User: How can a small helical binder grip a face made of strands and loops, where greasy side chains lie among polar and charged ones? The target is a DUF2808 domain-containing protein from Candidatus Atelocyanobacterium thalassa.

Target sequence: MTGSIFLIGSSLISLNVGDHITLFNKSPRLIESITSLSQVKADNAAYYFTVATPLDAGAPLQKLVLQQIKGVDKIQFDLNQTVAFIGKTISPESNLFISKVKKNLDNNKISIVFEPSIRPGQTFTIIMKPTNNPTVGGNYQFGITVYPEGKHSQGLYIGAGTLNFHHHGNSFP

Starting 73-residue minibinder: MSMFSFLLNDSPGTNPSQGLIILVAFLFRIAQKKGSKPLRELAEELNKIKPEKITKKEFKKIKKKVKKKLEKQ

Computed backbone of the complex, before any changes:
């Protein structure tokens, strides 16, 4: 499945009578989110987000957008350490090539482009490397939007991954 | 194909850096599922290694160490 974007002036206008918008037939699902280290201020943590694409997704998955939507501190990522693989964290299967990672500074969305795209029926995991864990403990949420390969690709929000961070002194009394 | 085949006996990877990141992620997850302090300690030890500085030879040695540790669990 392929598509093109038609641009006229400063707006997007479809000039064809055919359908130029590419959508998923069935939604991919965010099935797991984990951190390797949950202590506040820890360096060298890694955050893992696992997405399952259904066999009948109808289009390959080309792009994932990650955005922090909850948490007291804003978490920064070392984007050049971003990696991905086909499989779950417990059962990695093969490497997944990331052709582009960039951050939009206006809204802090991080875009990750896969090339080749991820085929329907595959499950994949991305690993994000924060520069540091947050300094304030609590609940942090990362919204995930996925884009199919194709013309006029539209994003589908598939949910938020939750990570929780604690101080050392927050052990059970 | 076992989950260890890709990580431990994979074809000659040209990117030990990515391999180490994935292996450490795997160890944290396994340690969590098994409640294994020795595996958690190994994951934390390996997590201190800067991935961009690791050589193929060093990564091969790390894979052997991980394999031995997993066999004891």
């Amino acid at each position: 499945m392929t598509g093109s974007i038609f641009l006229i002036g400063s707006s997007l206008i479809s000039l064809n009578v055919g359908d130029h918008i590419t959508l998923f037939n069935k939604s991919p699902r965010l099935i797991e989110s984990i951190t390797s280290l949950s202590q506040v201020k820890a360096d060298n943590a890694a955050y893992y987000f696992t997405v399952a694409t259904p066999l009948d997704a109808g289009a390959p998955l080309q792009k994932l957008v990650l955005q922090q939507i909850k948490g007291v501190d804003k978490i920064q990522f070392d984007l050049n350490q971003t990696v991905a693989f086909i499989g779950k964290t417990i059962s990695p299967e093969s490497n997944l090539f990331i052709s582009k990672v960039k951050k939009n500074l206006d809204n802090n969305k991080i875009s990750i482009v896969f090339e080749p795209s991820i085929r329907p029926g595959q499950t994949f995991t991305i690993i994000m490397k924060p520069t540091n864990n947050p300094t304030v403990g609590g609940n942090y949420q990362f919204g995930i939007t996925v884009y199919p390969e194709g013309k006029h690709s539209q994003g589908l929000y598939i949910g938020a991954g939750t990570l929780n961070f604690h101080h050392h002194g927050n052990s059970f009394p | 194909m076992s989950m260890f085949s890709f990580l431990l006996n994979d074809s000659p990877g040209t990117n030990p850096s990515q391999g180490l990141i994935i292996l450490v992620a795997f160890l944290f997850r396994i340690a969590q599922k098994k409640g294994s302090k020795p595996l958690r300690e190994l994951a934390e030890e390996l997590n201190k290694i800067k991935p961009e500085k690791i050589t193929k030879k060093e990564f091969k040695k790390i894979k052997k160490k991980v394999k031995k540790k997993l066999e004891k669990q």

Expert: It has to cover the greasy patches while leaving any polar groups it buries with partners. The structures and the effects of each mutation discussed here are computed, not measured.

User: Start with M3L, in the binder's first helix, where methionine rests on the target's I90 and S91. Is predicted affinity lower?

Expert: No, it is about the same, so the starting sequence remains the working design. Leucine keeps only the S91 contact, which suggests methionine's reach to I90 adds little.

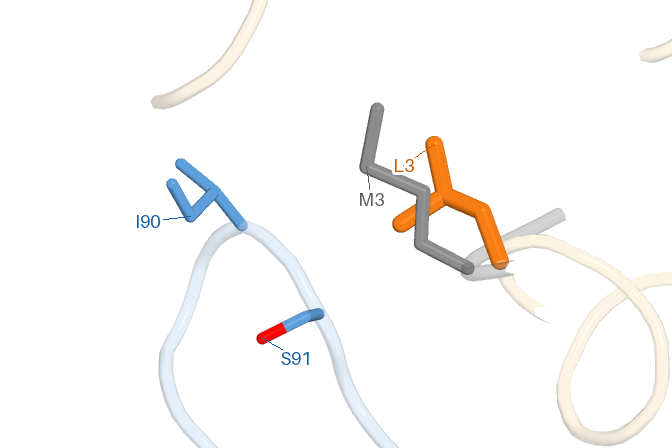
M3L beside target I90 and S91, with the old side chain gray, the new one orange and target residues blue. In every panel, a dashed line is a polar contact in that particular model; the description keeps to bonds found in a majority of the models.

User: Binder E44, in the third helix, grazes target L37, and loop residue P51 grazes target Q81. Is E44L with P51N an improvement or a regression?

Expert: A large predicted regression, with no reliable placement on the target. Such faint contacts don't explain it, and neither mutation can be singled out.

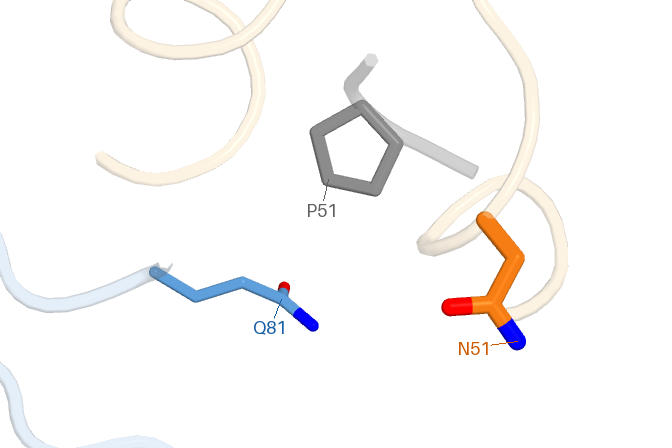
P51N near target Q81, with the variant overlaid on the earlier pose.

User: P12T changes a binder loop residue with no lasting target contact. Which version should bind more tightly?

Expert: Neither; they look equivalent. Threonine makes no lasting contact either, and proline stays.

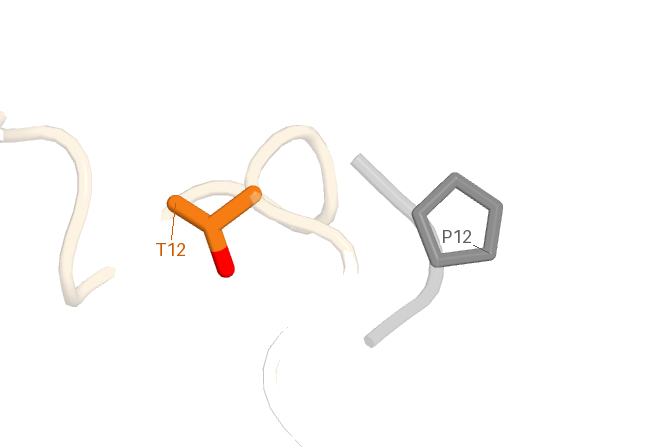
P12T, with the old binder overlaid on the new pose and no target residue close enough to draw.

User: In the binder's second helix, A25 sits against target Y48. Does A25V lose predicted affinity?

Expert: No, it gains, and becomes the working design. Valine touches target Y48, T89 and I127, and binder R29 now meets Y48 too. The two extra methyl groups probably fill space that alanine leaves empty.

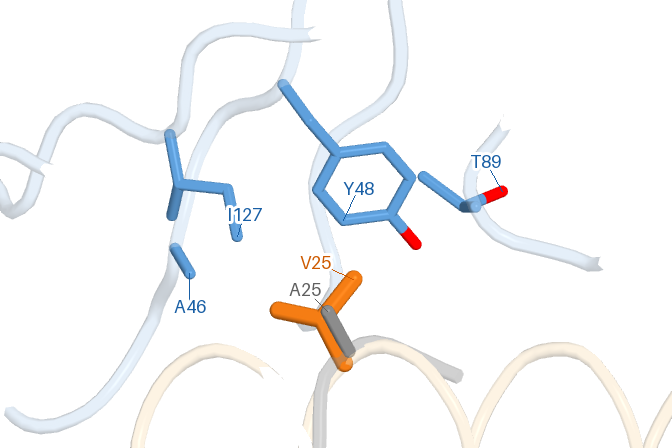
A25V among target A46, Y48, T89 and I127.

User: Binder F6, in the first helix, lies along target P92 through N95, and I22, in the second, touches target V83 and F85. Does F6G with I22Y help or hurt?

Expert: It hurts predicted binding badly. The binder sits differently, and neither new residue holds a contact. Glycine removes a broad ring and tyrosine may crowd the hydrophobic patch, so either could be responsible.

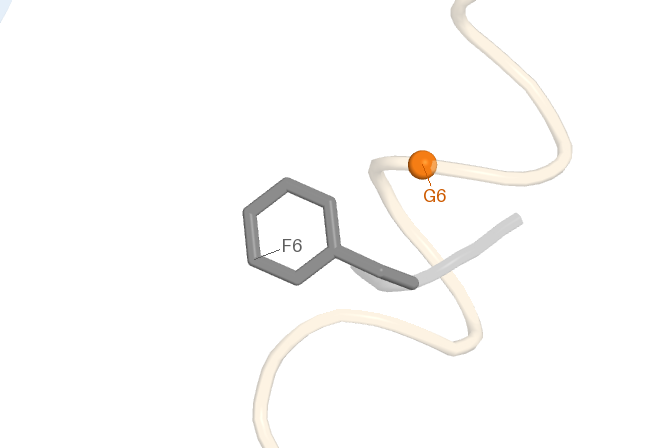
F6G, with the old binder overlaid on the new pose and no target residue close enough to draw.

User: Binder N47, in the third helix, rests on target N44 and hydrogen-bonds to its backbone. Between N47G and the working design, which is tighter?

Expert: The working design, in the prediction. Glycine only brushes N44, and binder R29 loses target Y48. Losing the hydrogen bond is a likely cause, and glycine may also loosen the helix.

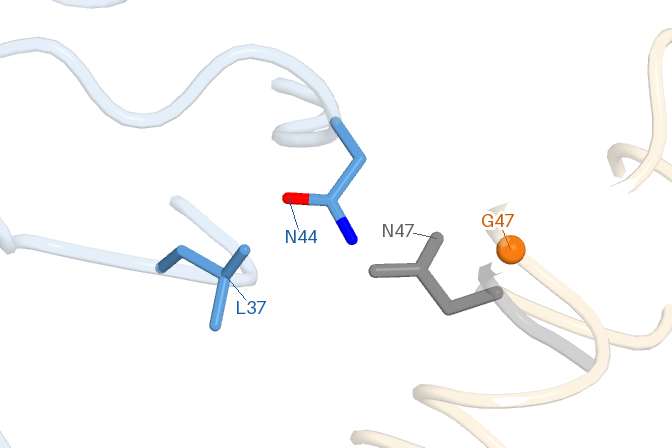
N47G beside target L37 and N44.

User: Neither binder F4, in the first helix, nor N15, in a loop, steadily touches the target. Is F4Y with N15T expected to bind more weakly?

Expert: Yes, far more weakly, with no dependable pose. The contacts offer no explanation.

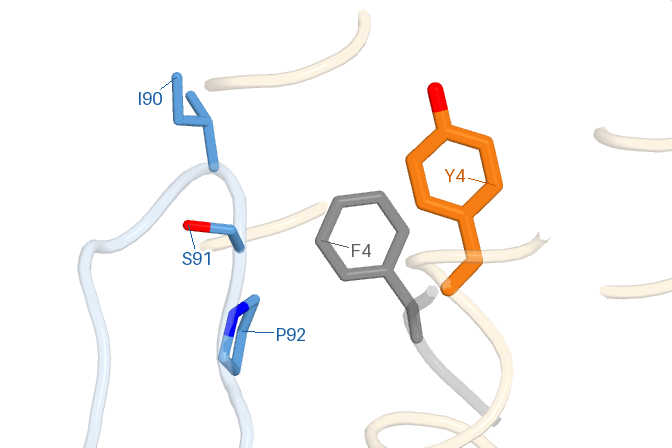
F4Y with target I90, S91 and P92, with the variant overlaid on the earlier pose.

User: Binder M3 now just skims target I90 and P92, while I30, in the second helix, rests on I90. Is M3P with I30Y a step forward or back?

Expert: A predicted step forward, and both are kept. Proline settles on target S91 and P92, and tyrosine on I90, though binder N47 no longer packs against target N44. Proline often suits a helix's start, and a ring could cover I90 well, but the credit can't be divided.

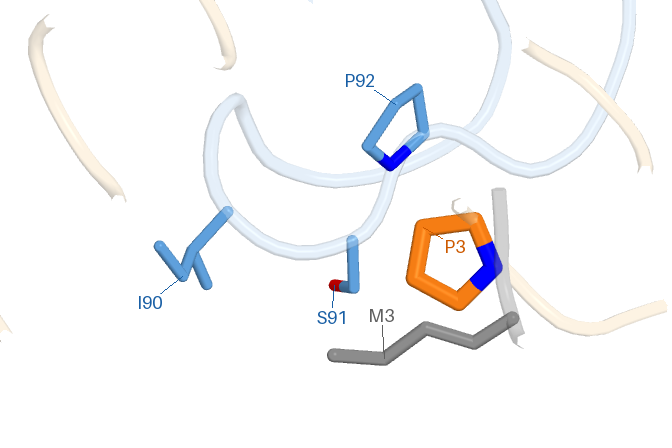
M3P beside target I90, S91 and P92.

User: Binder F26, in the second helix, covers target I90 and P92, and P51 grazes target Q81. Which binds better, F26R with P51M or the working design?

Expert: The working design, by a wide predicted margin; the variant finds no convincing pose. Putting a charge against those nonpolar residues is plausibly costly, though replacing the loop proline may matter too.

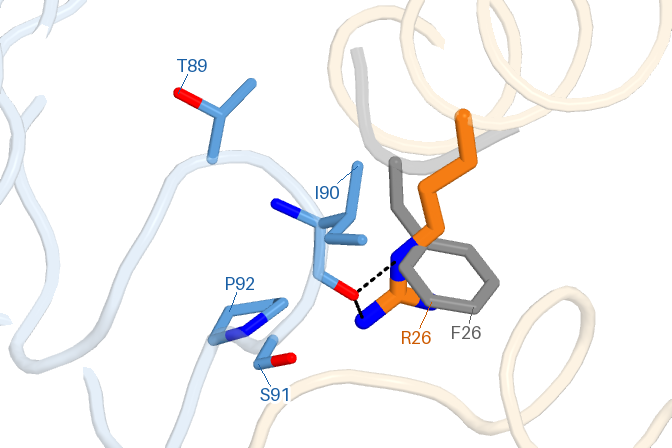
F26R beside target T89, I90, S91 and P92.

User: Binder Q18, in the second helix, leans on target V83. Does Q18E weaken predicted binding?

Expert: Yes, greatly. The pose shifts, glutamate holds no contact, and binder I21 also loses V83. Since the two side chains have nearly the same shape, the likely problem is negative charge beside a hydrophobic patch.

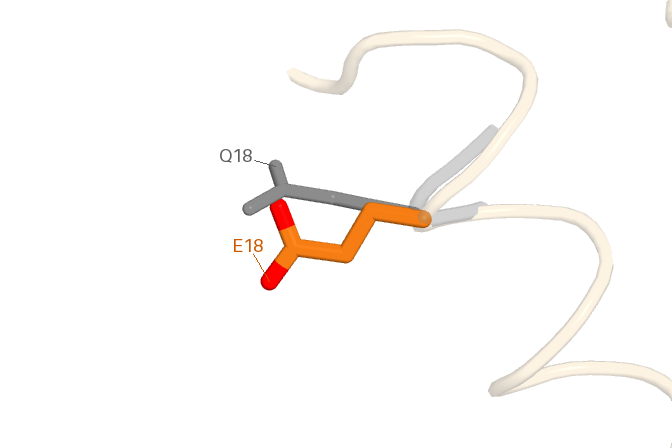
Q18E, with the old binder overlaid on the new pose and no target residue close enough to draw.

User: Is F4Y alone, at that noncontacting binder position, an improvement or a regression?

Expert: Neither; it is predicted to be on par and isn't kept. Tyrosine stays off the target, although binder I21 picks up target Q81 and binder N47 packs on target N44 again. The earlier loss therefore probably involves N15T, alone or in combination.

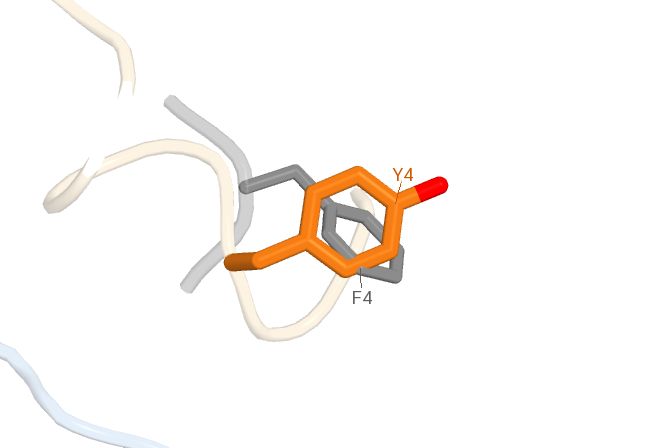
F4Y, with no target residue close enough to draw.

User: Binder F6 lines target P92 through N95, and F26 covers target I90 and P92. How does F6Y with F26L compare with the working design?

Expert: The working design is predicted to bind far more tightly, and the variant has no trustworthy pose. Both mutations alter rings that meet P92, so this pair alone can't separate their effects.

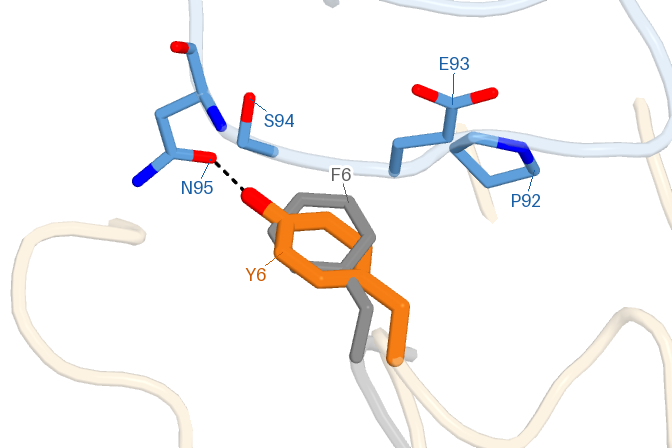
F6Y along target P92, E93, S94 and N95.

User: Binder N47 still hydrogen-bonds to the backbone of target N44. Does N47S give up predicted affinity?

Expert: No, it holds more and is carried forward. Serine also hydrogen-bonds to N44. Elsewhere, binder P12 gains a backbone hydrogen bond to target N95, while binder I21 and F28 gain contacts with target Q81 and L37, respectively. A shorter polar side chain may let the binder seat more closely.

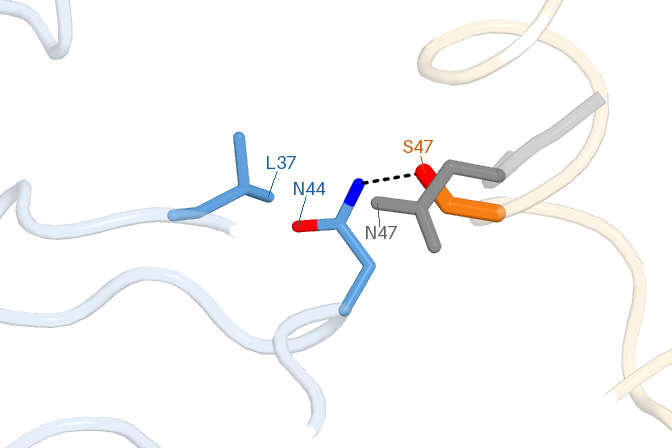
N47S beside target L37 and N44.

User: Binder F6 still lines target P92 through N95, while nearby L8 has no steady contact. Is F6Y with L8F better or worse?

Expert: Better in the prediction, so both join the working design. Tyrosine keeps the ring's contacts and adds a hydrogen bond to target N95, while F8 stays off the target. Binder T14 gains target F97, and binder P12 loses its bond to N95. The new hydroxyl is a plausible contributor, though L8F may help indirectly. This also makes F26L the likelier cause of the earlier pair's loss.

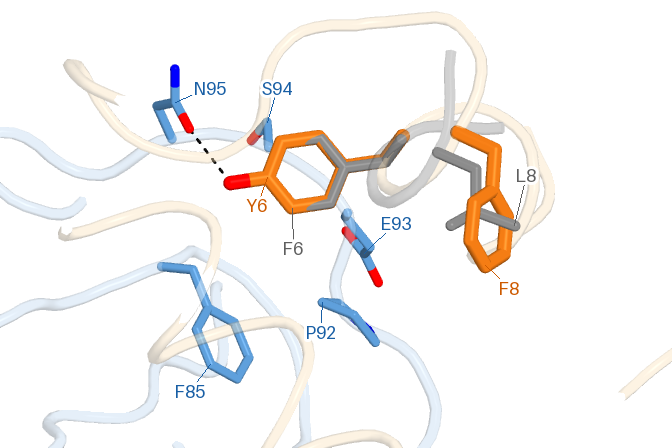
F6Y and L8F, with target F85 and P92 through N95.

User: Binder F28, in the second helix, lies on target S36 and L37, and S47 bonds to target N44. Which holds tighter, F28M with S47E or the working design?

Expert: The working design is predicted to, by far. Methionine makes no steady contact, and binder P51 and E52 lose target Q81. Glutamate still bonds to N44 and packs against it, so the missing ring is a suspect, but glutamate's size and charge could also count.

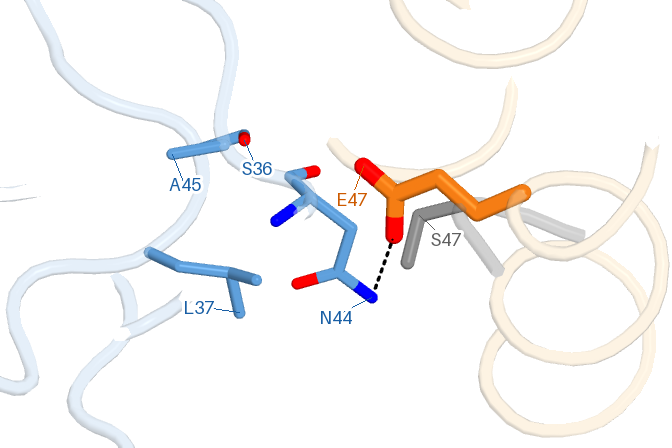
S47E near target S36, L37, N44 and A45.

User: Binder V25 touches target Y48, T89 and I127, and F26 covers target I90 and P92. Should V25M with F26T bind less well?

Expert: Yes, it is predicted to be much weaker. Methionine adds target F85, but threonine loses I90. Binder L7, T14 and R29 lose their packing on target P92, F97 and Y48, respectively, though T14 gains a hydrogen bond to target N95. Every design replacing F26 fares poorly, suggesting the ring matters, but each carries a second mutation.

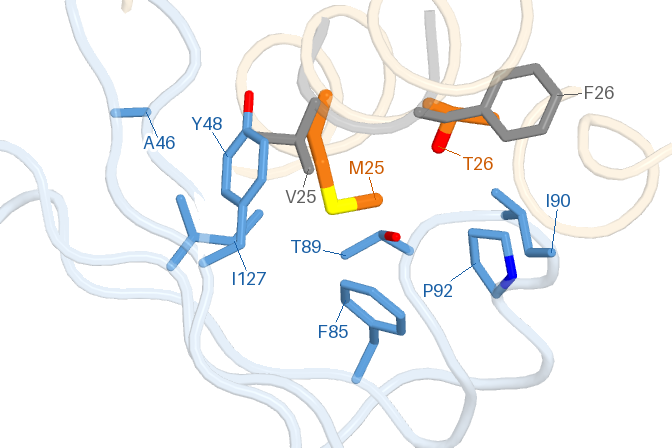
V25M and F26T among target Y48, F85, T89, I90, P92 and I127.

User: Binder Q18 leans on target V83, and S47 bonds to target N44. Is Q18K with S47N a gain or a loss?

Expert: A large predicted loss. Lysine still touches V83 and asparagine bonds to the N44 backbone, but binder T14, I22 and P51 lose target F97, V83 and Q81, respectively. Undoing the favorable serine probably contributes, and charge beside V83 may again be unwelcome.

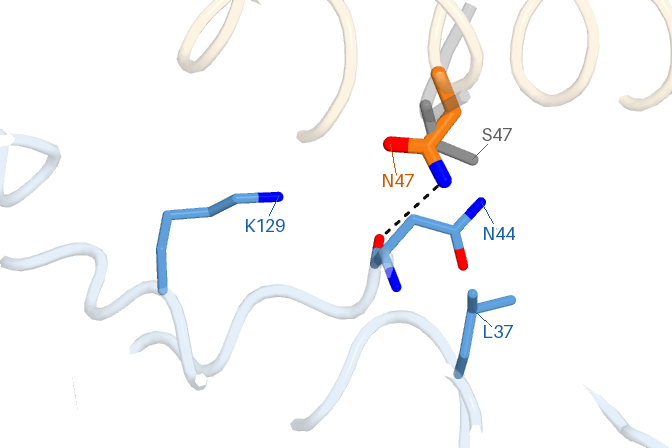
S47N near target L37, N44 and K129.

User: Which design comes out best overall?

Expert: The one carrying M3P, F6Y, L8F, A25V, I30Y and N47S. It is predicted to bind far better than the start, with a confidently modelled interface.

Its sequence: MSPFSYLFNDSPGTNPSQGLIILVVFLFRYAQKKGSKPLRELAEELSKIKPEKITKKEFKKIKKKVKKKLEKQ

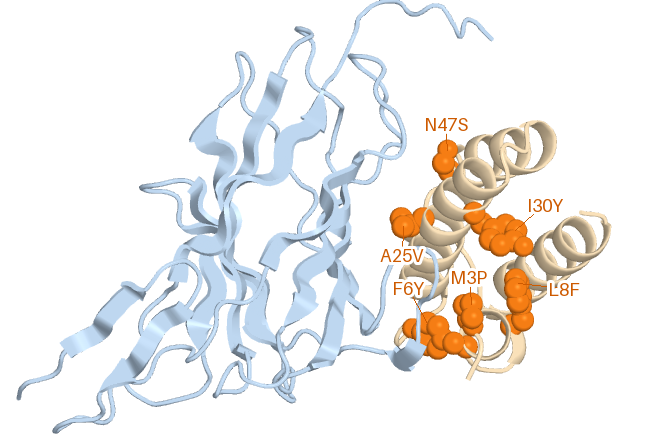
The final complex, with the target pale blue, the binder pale orange and side chains that differ from the start as orange spheres.

User: What does this target want from a binder?

Expert: The predictions favor a largely hydrophobic second helix. Binder I21 and I22 cover target V83, with I22 also on F85, and a compact valine at binder position 25 fits against target Y48, T89 and I127. Aromatic rings appear to suit binder positions 26 and 30, over target I90, and 28, over target S36 and L37, though those positions change only in paired mutations.

Around that core, the favored design has binder P3 and Y6 on the target's P92 loop, with Y6 bonding to target N95, and a small hydrogen-bonding serine at binder position 47 facing target N44. Binder R29 forms a salt bridge with target E32, though no mutation tests it.

The predictions argue against glutamate at binder position 18, where neutral glutamine does best, and against glycine at 47. More tentatively, they discourage lysine at 18 and removing the rings at 6, 26 or 28.